The surface that this binder covers is a helical face of a TIGR02444 family protein from Alkalimonas, shown here as a sequence that may be one domain of it. Much of that face is greasy, built from leucine, isoleucine, valine, proline and alanine. Glutamines are scattered across it, and a lysine and a glutamate add charge. The binder is a minibinder of 93 residues that met this face with two helices, its helix 2 and helix 3, and with the loop between them. Every structure and every outcome below was computed by scoring modelled interfaces, and nothing was measured at the bench.

Target sequence: MAKLPSAEQFWQFCLQCYPGMQQPLLSLQDELGANINLLLLLLYAEQQHWHWSVAEIAQLHQAVLPANQQVTLPIRQLRRQLSTEPTIKAALLKAELAAEQLEQQALLAACPKSAQSRSADLVGCYLQLLAPQTGRWQHILFDLRQSQPR

Starting binder sequence: RRFRFFGRFSRRDLRRLERIIEAFARRNPDRPRSARRILRTLRRILRRIRKRRVSVVSGIVIRTIAELLLAVSPSPEERRRMVAALAAVFGRR

Here is the predicted structure of the unmutated complex.
């Protein structure tokens, strides 16, 4: 029986995966508007053999948008624009980390219960949802899969 | 390590924080461009959170806003004023 991750389990997974997967994750964010915290949650769910429908993935995307658009992105923009002031940069980096935690809280609160499935390409479903007319993301997804830790 | 915010913050607390930002801006009309941009962004964030009619805001976000306000304070005197104002709304930890 599949179980939802605790905040600590999800956080540990993200800490282990993100350093090696950073470049393709950032490419998906920058090119398709994918949310990195949702990408990481979908990767976690794939390892657990969960199946989530396209509608459920769309709901997760909608659940993270307010925190991302209204908190994370404005703070990140400030950090990038003000990067030459060390004390302010440090405070903005701390603020951005807090906004990422808010995004994760929003996602975990919106997680559907799942049953195991035989196969799940949840990340592919999400990327197809974001960019239904193009397959440009397919090579980035291949790179992401190659960078995923064992 | 710094104090952690625990608990929930009301819409009234958010309005009081907005008033702190406004008072800071009035006292420092010649503030640097960086401070001006940070204050504008913080006011926008707080306004959007308040308008969503969500009764709960994460203490992590409020703590981060408070630290940004302290970071843009231009003098020890302004920093002391900001600490006192924040303490009056959010209390000591």
């Amino acid at each position: 029986m599949a179980k939802l991750p605790s905040a600590e389990q999800f956080w540990q997974f993200c800490l282990q995966c993100y350093p090696g997967m950073q470049q393709p994750l950032l490419s998906l964010q920058d090119e398709l508007g994918a949310n990195i915290n949702l990408l990481l949650l979908l990767l976690y769910a794939e390892q657990q053999h969960w199946h989530w429908s396209v509608a459920e993935i769309a709901q997760l995307h909608q659940a993270v948008l307010p925190a991302n658009q209204q908190v994370t992105l404005p703070i990140r923009q400030l950090r990038r624009q003000l990067s030459t002031e060390p004390t302010i940069k440090a405070a903005l980096l701390k603020a951005e980390l807090a906004a990422e935690q808010l995004e994760q809280q929003a996602l975990l609160a919106a997680c559907p219960k799942s049953a195991q499935s035989r196969s799940a390409d949840l990340v592919g479903c999400y990327l197809q949802l974001l960019a239904p007319q193009t397959g440009r993301w397919q090579h980035i997804l291949f790179d992401l899969r190659q960078s995923q830790p064992r | 390590r710094r104090f952690r915010f625990f608990g929930r913050f009301s819409r009234r607390d958010l309005r009081r924080l907005e008033r702190i930002i406004e008072a800071f801006a009035r006292r420092n009309p010649d503030r640097p461009r960086s401070a001006r941009r940070i204050l504008r962004t913080l006011r926008r964030i707080l306004r959007r959170i308040r308008k969503r009619r969500v009764s709960v805001v994460s203490g992590i976000v409020i703590r981060t806003i408070a630290e940004l306000l302290l970071a843009v304070s231009p003098s020890p005197e302004e920093r002391r004023r900001m600490v006192a104002a924040l303490a009056a709304v959010f209390g000591r930890r």

In the starting model, the binder's helix 2 laid Ile38, Thr41 and Ile45 along the target's Leu78, Leu82, Ile88, Pro74, Val71 and Ile75. Ser34 and Arg37 made hydrogen bonds to the target's Glu85 and Gln81. In the loop, Arg52 rested on the target's Pro66. On helix 3, Ile60, Thr64 and Leu68 covered the target's Ala98, Ala95, Ala91 and Leu92, while Glu67 formed a salt bridge with Lys94. Each variant below was compared with the parent sequence, meaning the best design so far.

With S34E + R37N, both on helix 2, the binder was expected to bind much less tightly. Ser34 had touched the target's Leu82 and hydrogen-bonded to Glu85, and Arg37 had hydrogen-bonded to Gln81. The variant gave no reliable placement, so its new contacts could not be read. One likely problem was charge, since Glu34 would have brought a second negative group near the target's Glu85. The parent sequence stayed as it was.

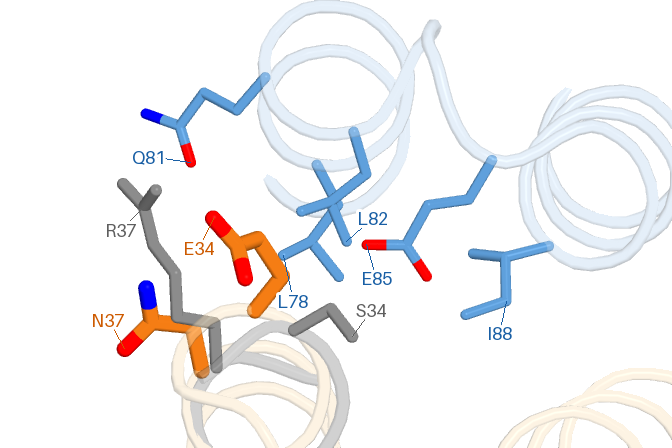
Close-up of S34E + R37N laid onto the earlier design's pose, with the old side chains gray, the new ones orange and the target's Leu78, Gln81, Leu82, Glu85 and Ile88 blue. Each close-up shows one of several predicted models, with close polar atoms joined by dashes; the text follows the consensus of the predictions, so the two can differ.

Given I38L on helix 2 + V72N on helix 3, the binder would likely bind the target far worse. Ile38 had sat against the target's Leu78, Leu82 and Ile88, and Val72 had only grazed Ile88. Neither new side chain could be placed with confidence. Asn72 probably fitted poorly, being a polar group beside a greasy isoleucine, but the pair did not show which replacement did the harm. Neither was kept.

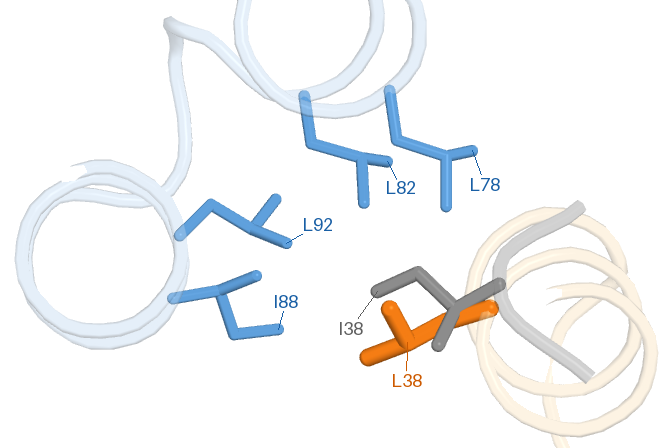
Close-up of I38L, with the target's Leu78, Leu82, Ile88 and Leu92.

Status of I45V on helix 2 + V72Q on helix 3: predicted affinity strongly diminished versus the parent sequence. Ile45 had filled space against the target's Val71 and Ile75, while Val72 had brushed Ile88. The model again settled on no dependable arrangement. Val45 was still greasy, only smaller, so the polar Gln72 near Ile88 looked the likelier fault, though this variant could not prove it. The parent sequence was unchanged.

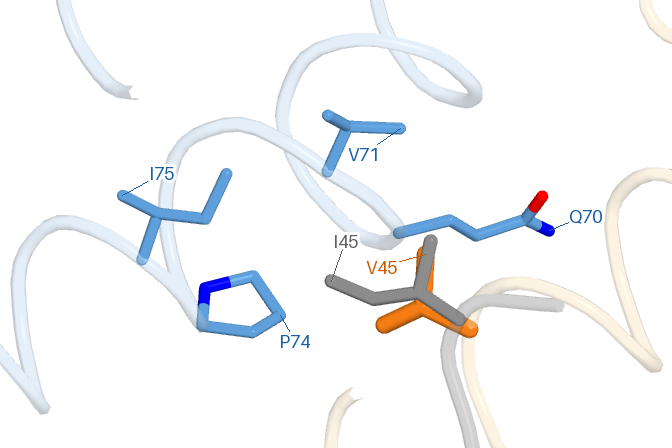
Close-up of I45V laid onto the earlier design's pose, with the target's Gln70, Val71, Pro74 and Ile75.

With R37M + I38P, neighbors on helix 2, the binder was expected to bind much less tightly. The parent's Arg37 had hydrogen-bonded to the target's Gln81, and its Ile38 had covered Leu78, Leu82 and Ile88. No trustworthy pose came back for the variant. Proline commonly disrupts the middle of a helix, so Pro38 was the natural suspect, but Met37 came with it and could not be cleared. Both were dropped.

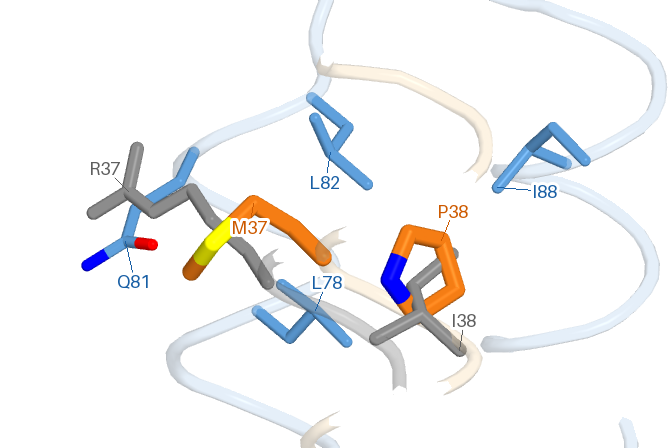
Close-up of R37M + I38P, with the target's Leu78, Gln81, Leu82 and Ile88.

Given A71G on helix 3, the binder would likely bind the target far worse. Ala71 had made only light contact with the target's Ile88 and Ala91, so little interface was at stake directly. Even so, the variant had no confident placement. This replacement stood alone, so the predicted loss belonged to it. Glycine makes helices more flexible, which may have mattered more than the missing methyl group. The parent sequence kept Ala71.

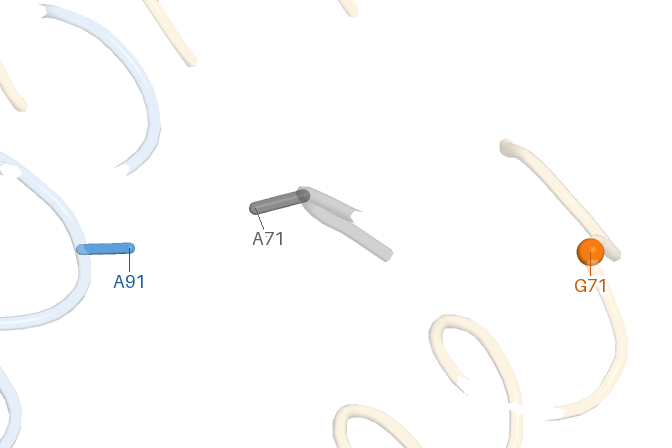
Close-up of A71G laid onto the earlier design's pose, with the target's Ala91.

Status of R37L on helix 2 + R52F in the loop: predicted affinity improved over the parent sequence. Leu37 gave up the hydrogen bond to the target's Gln81 and only lightly met Leu78, Gln81 and Leu82. Phe52 kept Pro66 and added Gln70. Nearby, the binder's Val56 and Val57 now reached the target's Gln105 and Leu102. Greasy side chains probably suited these largely greasy patches better than arginine did, although the two replacements were not separated. Both were carried forward into a new parent sequence.

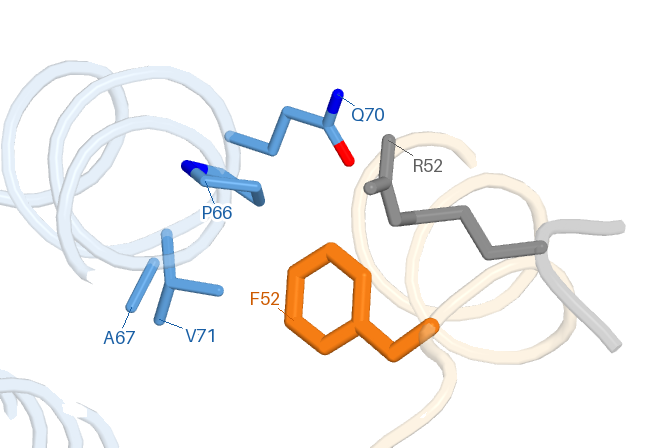
Close-up of R52F, the old binder laid onto the new pose, with the target's Pro66, Ala67, Gln70 and Val71.

With S34G + T41S, both on helix 2, the binder was expected to bind much less tightly. Ser34 had touched the target's Leu82 and hydrogen-bonded to Glu85; Gly34 merely skimmed both. Thr41 had covered Pro74 and Leu78, and Ser41 held only Leu78. Val56 also lost its contact with Gln105. Both new side chains were smaller, which plausibly thinned the interface, but their shares of the loss stayed unknown. The parent sequence stood.

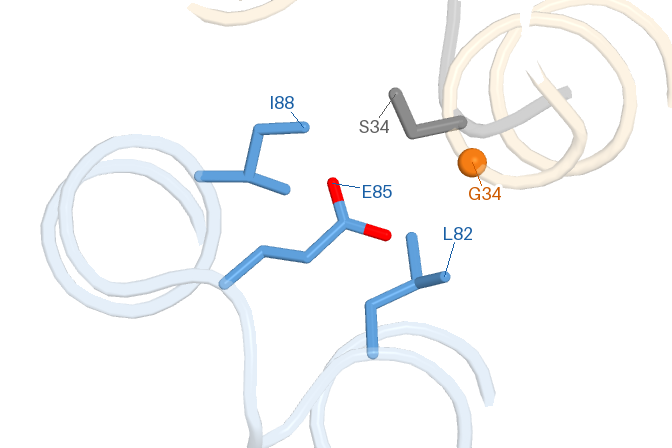
Close-up of S34G, with the target's Leu82, Glu85 and Ile88.

Given I38N on helix 2 + R63H on helix 3, the binder would likely bind the target far worse. In this parent sequence, Ile38 leaned on the target's Leu82, and Arg63 scarcely met Ala98. The model could not place the variant with confidence. A polar asparagine was a poor match for a greasy leucine, which made Asn38 the more likely cause, without ruling out His63. Neither replacement was kept.

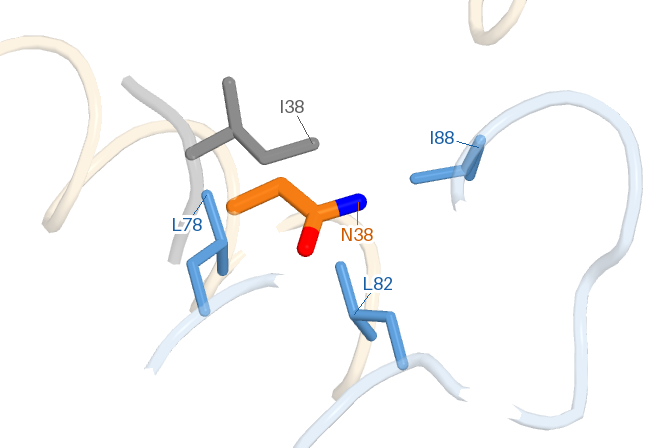
Close-up of I38N, with the target's Leu78, Leu82 and Ile88.

Status of I60N + A71V, both on helix 3: predicted affinity improved over the parent sequence. Ile60 had covered the target's Ala98, Gln101 and Leu102, while Asn60 made a hydrogen bond to Gln101 instead. Val71 now pressed against Thr87 and Ile88, where Ala71 had made only light contact. There were costs too: Val56, Val57 and Leu68 lost contacts with Gln105, Leu102 and Ala95. Presumably the better match in polarity at both sites outweighed them, though neither replacement could claim the gain alone. Both were carried forward.

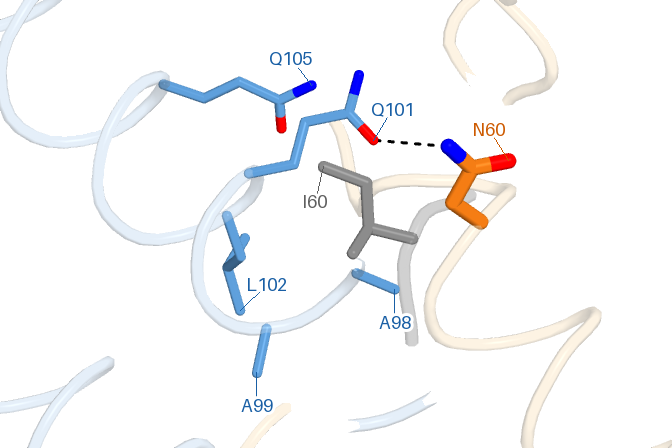
Close-up of I60N, with the target's Ala98, Ala99, Gln101, Leu102 and Gln105.

With F52Y in the loop + E67R on helix 3, the binder was expected to bind much less tightly. Phe52 had lain against the target's Pro66, Ala67 and Val71, and Glu67 had held its salt bridge with Lys94. The variant's contacts could not be read from any confident pose. Arg67 would have set positive charge against the target's positive lysine, a likely source of trouble, while the part played by Tyr52 stayed open. The parent sequence remained.

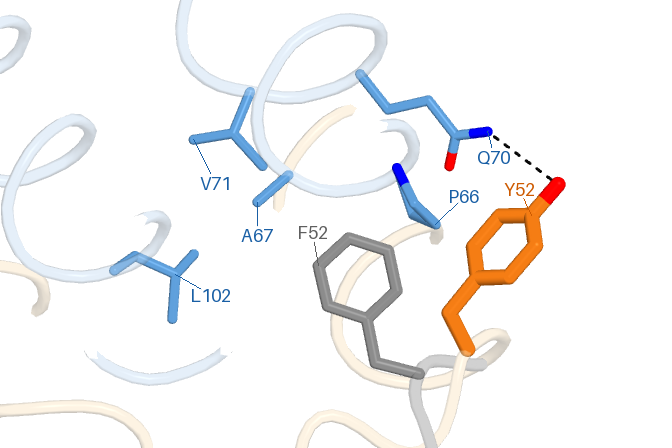
Close-up of F52Y, with the target's Pro66, Ala67, Gln70, Val71 and Leu102.

Given F52L in the loop, the binder would likely bind the target about as well as before. Leu52 held on to the target's Pro66 and Ala67 but let go of Val71, which Phe52 had also reached. Both side chains are greasy, which probably explains why the swap cost so little. With no predicted gain, Leu52 was not adopted, and the parent sequence kept Phe52.

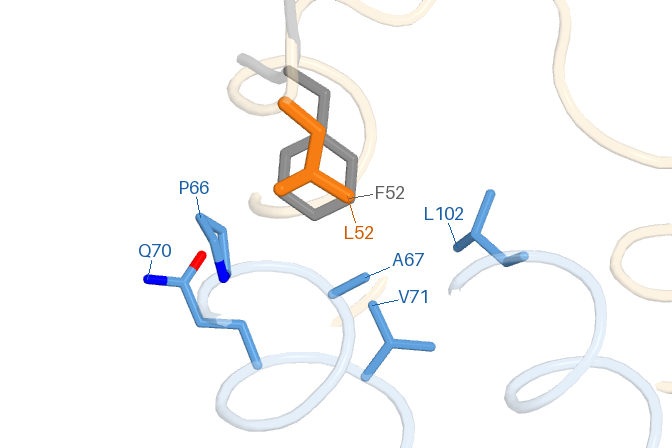
Close-up of F52L, with the target's Pro66, Ala67, Gln70, Val71 and Leu102.

Status of F3I in the N-terminal loop + E67W on helix 3: predicted affinity strongly diminished versus the parent sequence. Phe3 had only grazed the target's Gln101, and Ile3 had no lasting contact. Glu67 lost its salt bridge with Lys94, and Trp67 lay on Ala91 instead. Losing that charge pair probably hurt more than losing a faint touch from Phe3, though the pairing left this unproven. Both were discarded.

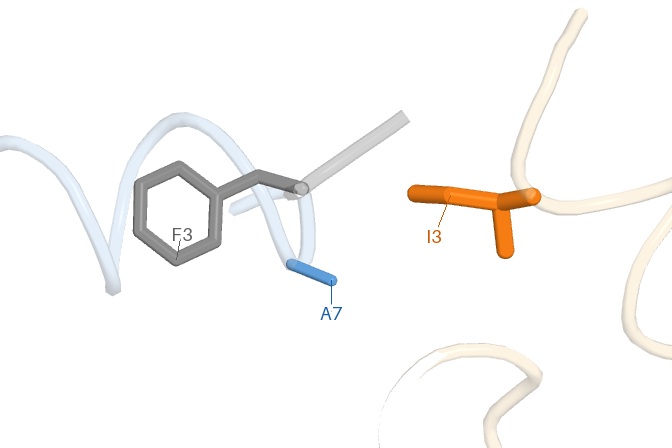
Close-up of F3I, the old binder laid onto the new pose, with the target's Ala7.

With R33P + L37Q, both on helix 2, the binder was expected to bind much less tightly. Arg33 had lightly met the target's Gln81 and Leu82, and Leu37 had done the same with Leu78, Gln81 and Leu82. No reliable pose emerged. Either the proline or the loss of a greasy side chain at position 37 could have been responsible, and this variant could not tell them apart. The parent sequence kept Arg33 and Leu37.

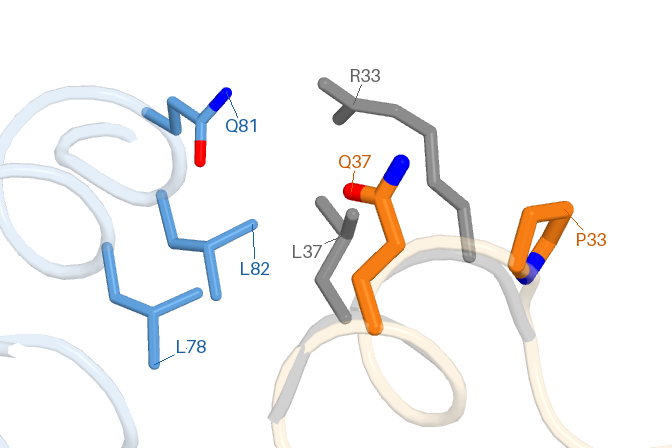
Close-up of R33P + L37Q laid onto the earlier design's pose, with the target's Leu78, Gln81 and Leu82.

Given F3V in the N-terminal loop + E67W on helix 3, the binder would likely bind the target far worse. Val3 had no stable contact, whereas Phe3 had brushed the target's Gln101. Trp67 touched Ala91 and Lys94 but could not replace the salt bridge. The whole pose shifted, and Val71 lost Ile88. Trp67 carries no charge to answer Lys94, which again offered a plausible reason, with position 3 still entangled. Neither was kept.

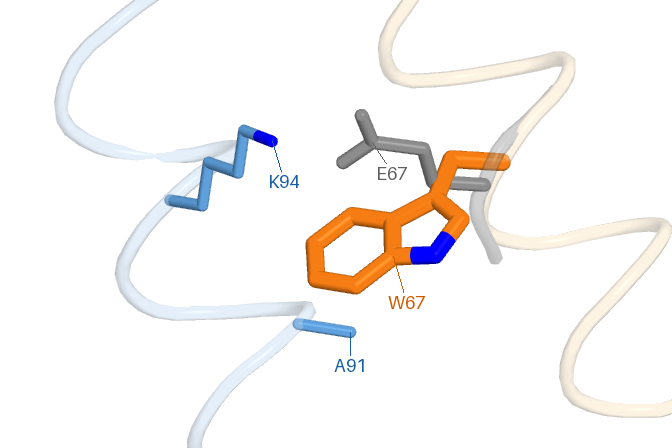
Close-up of E67W, with the target's Ala91 and Lys94.

Status of R33P on helix 2: predicted affinity about level with the parent sequence. Pro33 lost Arg33's light touch on the target's Gln81 and Leu82, while Leu37 settled more firmly against Leu78 and Gln81, which may have made up the difference. Because Pro33 alone was tolerated, the large loss predicted for R33P + L37Q pointed to Gln37, or to the combination. The replacement brought no clear gain, and Arg33 stayed.

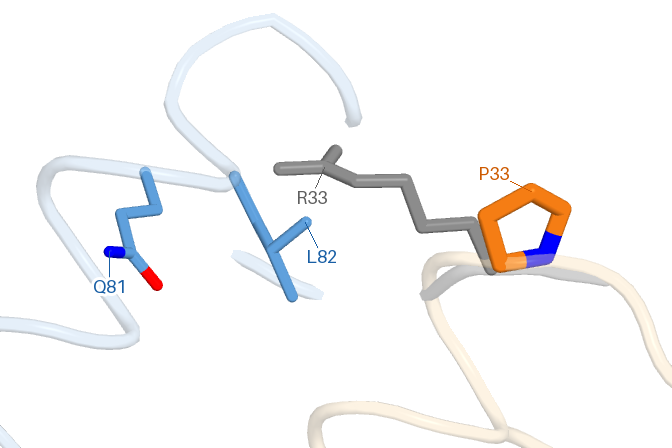
Close-up of R33P, with the target's Gln81 and Leu82.

With T64E on helix 3, the binder was expected to bind more tightly. Thr64 and Glu64 touched the same two target residues, Lys94 and Ala95, so the list of contacts alone did not explain the gain. The likely difference was charge: glutamate is negative and lysine positive, although the model showed no distinct salt bridge here. As a lone replacement, T64E earned the predicted improvement itself, and it was carried forward.

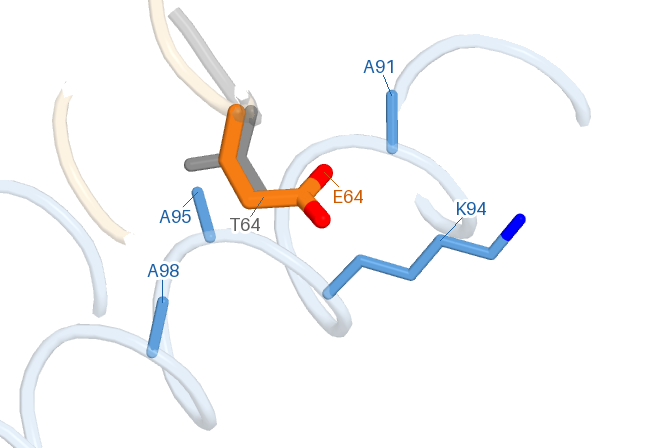
Close-up of T64E, with the target's Ala91, Lys94, Ala95 and Ala98.

Given I38V + I45V, both on helix 2, the binder would likely bind the target about as well as before. Val38 kept the target's Leu78 but lost Leu82 and Ile88; Val45 kept Val71 but lost Pro74 and Ile75. Elsewhere, Phe3 gained Leu97, Ser34 gained Glu85 and Val72 gained Ile88. These new contacts may have offset the smaller side chains. The parent sequence kept both isoleucines.

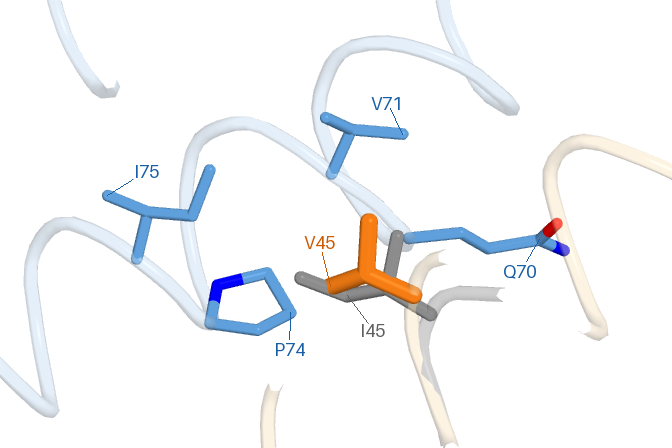
Close-up of I45V, with the target's Gln70, Val71, Pro74 and Ile75.

The overall best was therefore the parent sequence carrying R37L, R52F, I60N, A71V and T64E. It was predicted to bind far better than the starting design, through an interface modelled with confidence.

Final binder sequence: RRFRFFGRFSRRDLRRLERIIEAFARRNPDRPRSARLILRTLRRILRRIRKFRVSVVSGNVIREIAELLLVVSPSPEERRRMVAALAAVFGRR

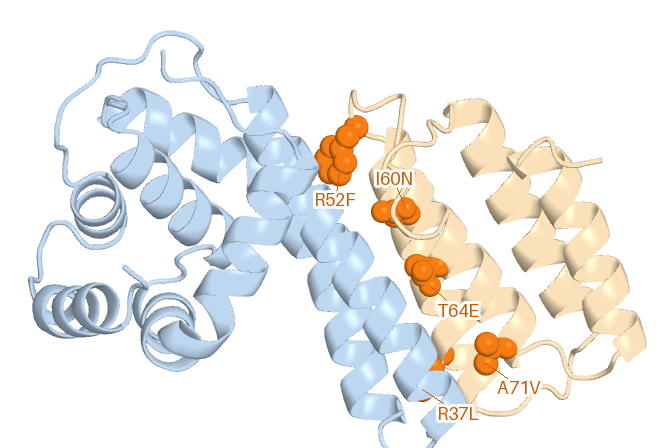
The whole final complex, with the target pale blue, the binder pale orange and the side chains that differ from the start shown as orange spheres.

What did this target want from a binder, as far as the predictions went? Along helix 2, they favored greasy, branched side chains at positions 38 and 45, facing the target's Val71, Pro74, Ile75, Leu78, Leu82 and Ile88. Isoleucine served at both, and valine at both together was about as good. Asparagine or proline at 38 appeared only in variants that fared far worse, always with a partner. Position 37 did well as leucine, while glutamine there looked harmful. Ser34 and Thr41 were best left alone, since the variants that changed them lost heavily, and a glutamate at 34 risked repelling the target's Glu85.

In the loop, position 52 called for a greasy side chain against Pro66, and phenylalanine and leucine were nearly interchangeable. On helix 3, the target's Lys94 favored negative charge. Glu64 helped by itself, and every variant that replaced Glu67, with arginine or tryptophan, fared far worse, though never as a single change. Asn60, bonded to Gln101, and Val71, against Ile88, arrived together and shared their credit. Glycine at 71 was clearly to be avoided, and polar replacements at 72 were suspect. In short, the predictions favored greasy side chains over the greasy ridge, negative charge beside Lys94, and no glycine or proline in the middle of the helices that make contact.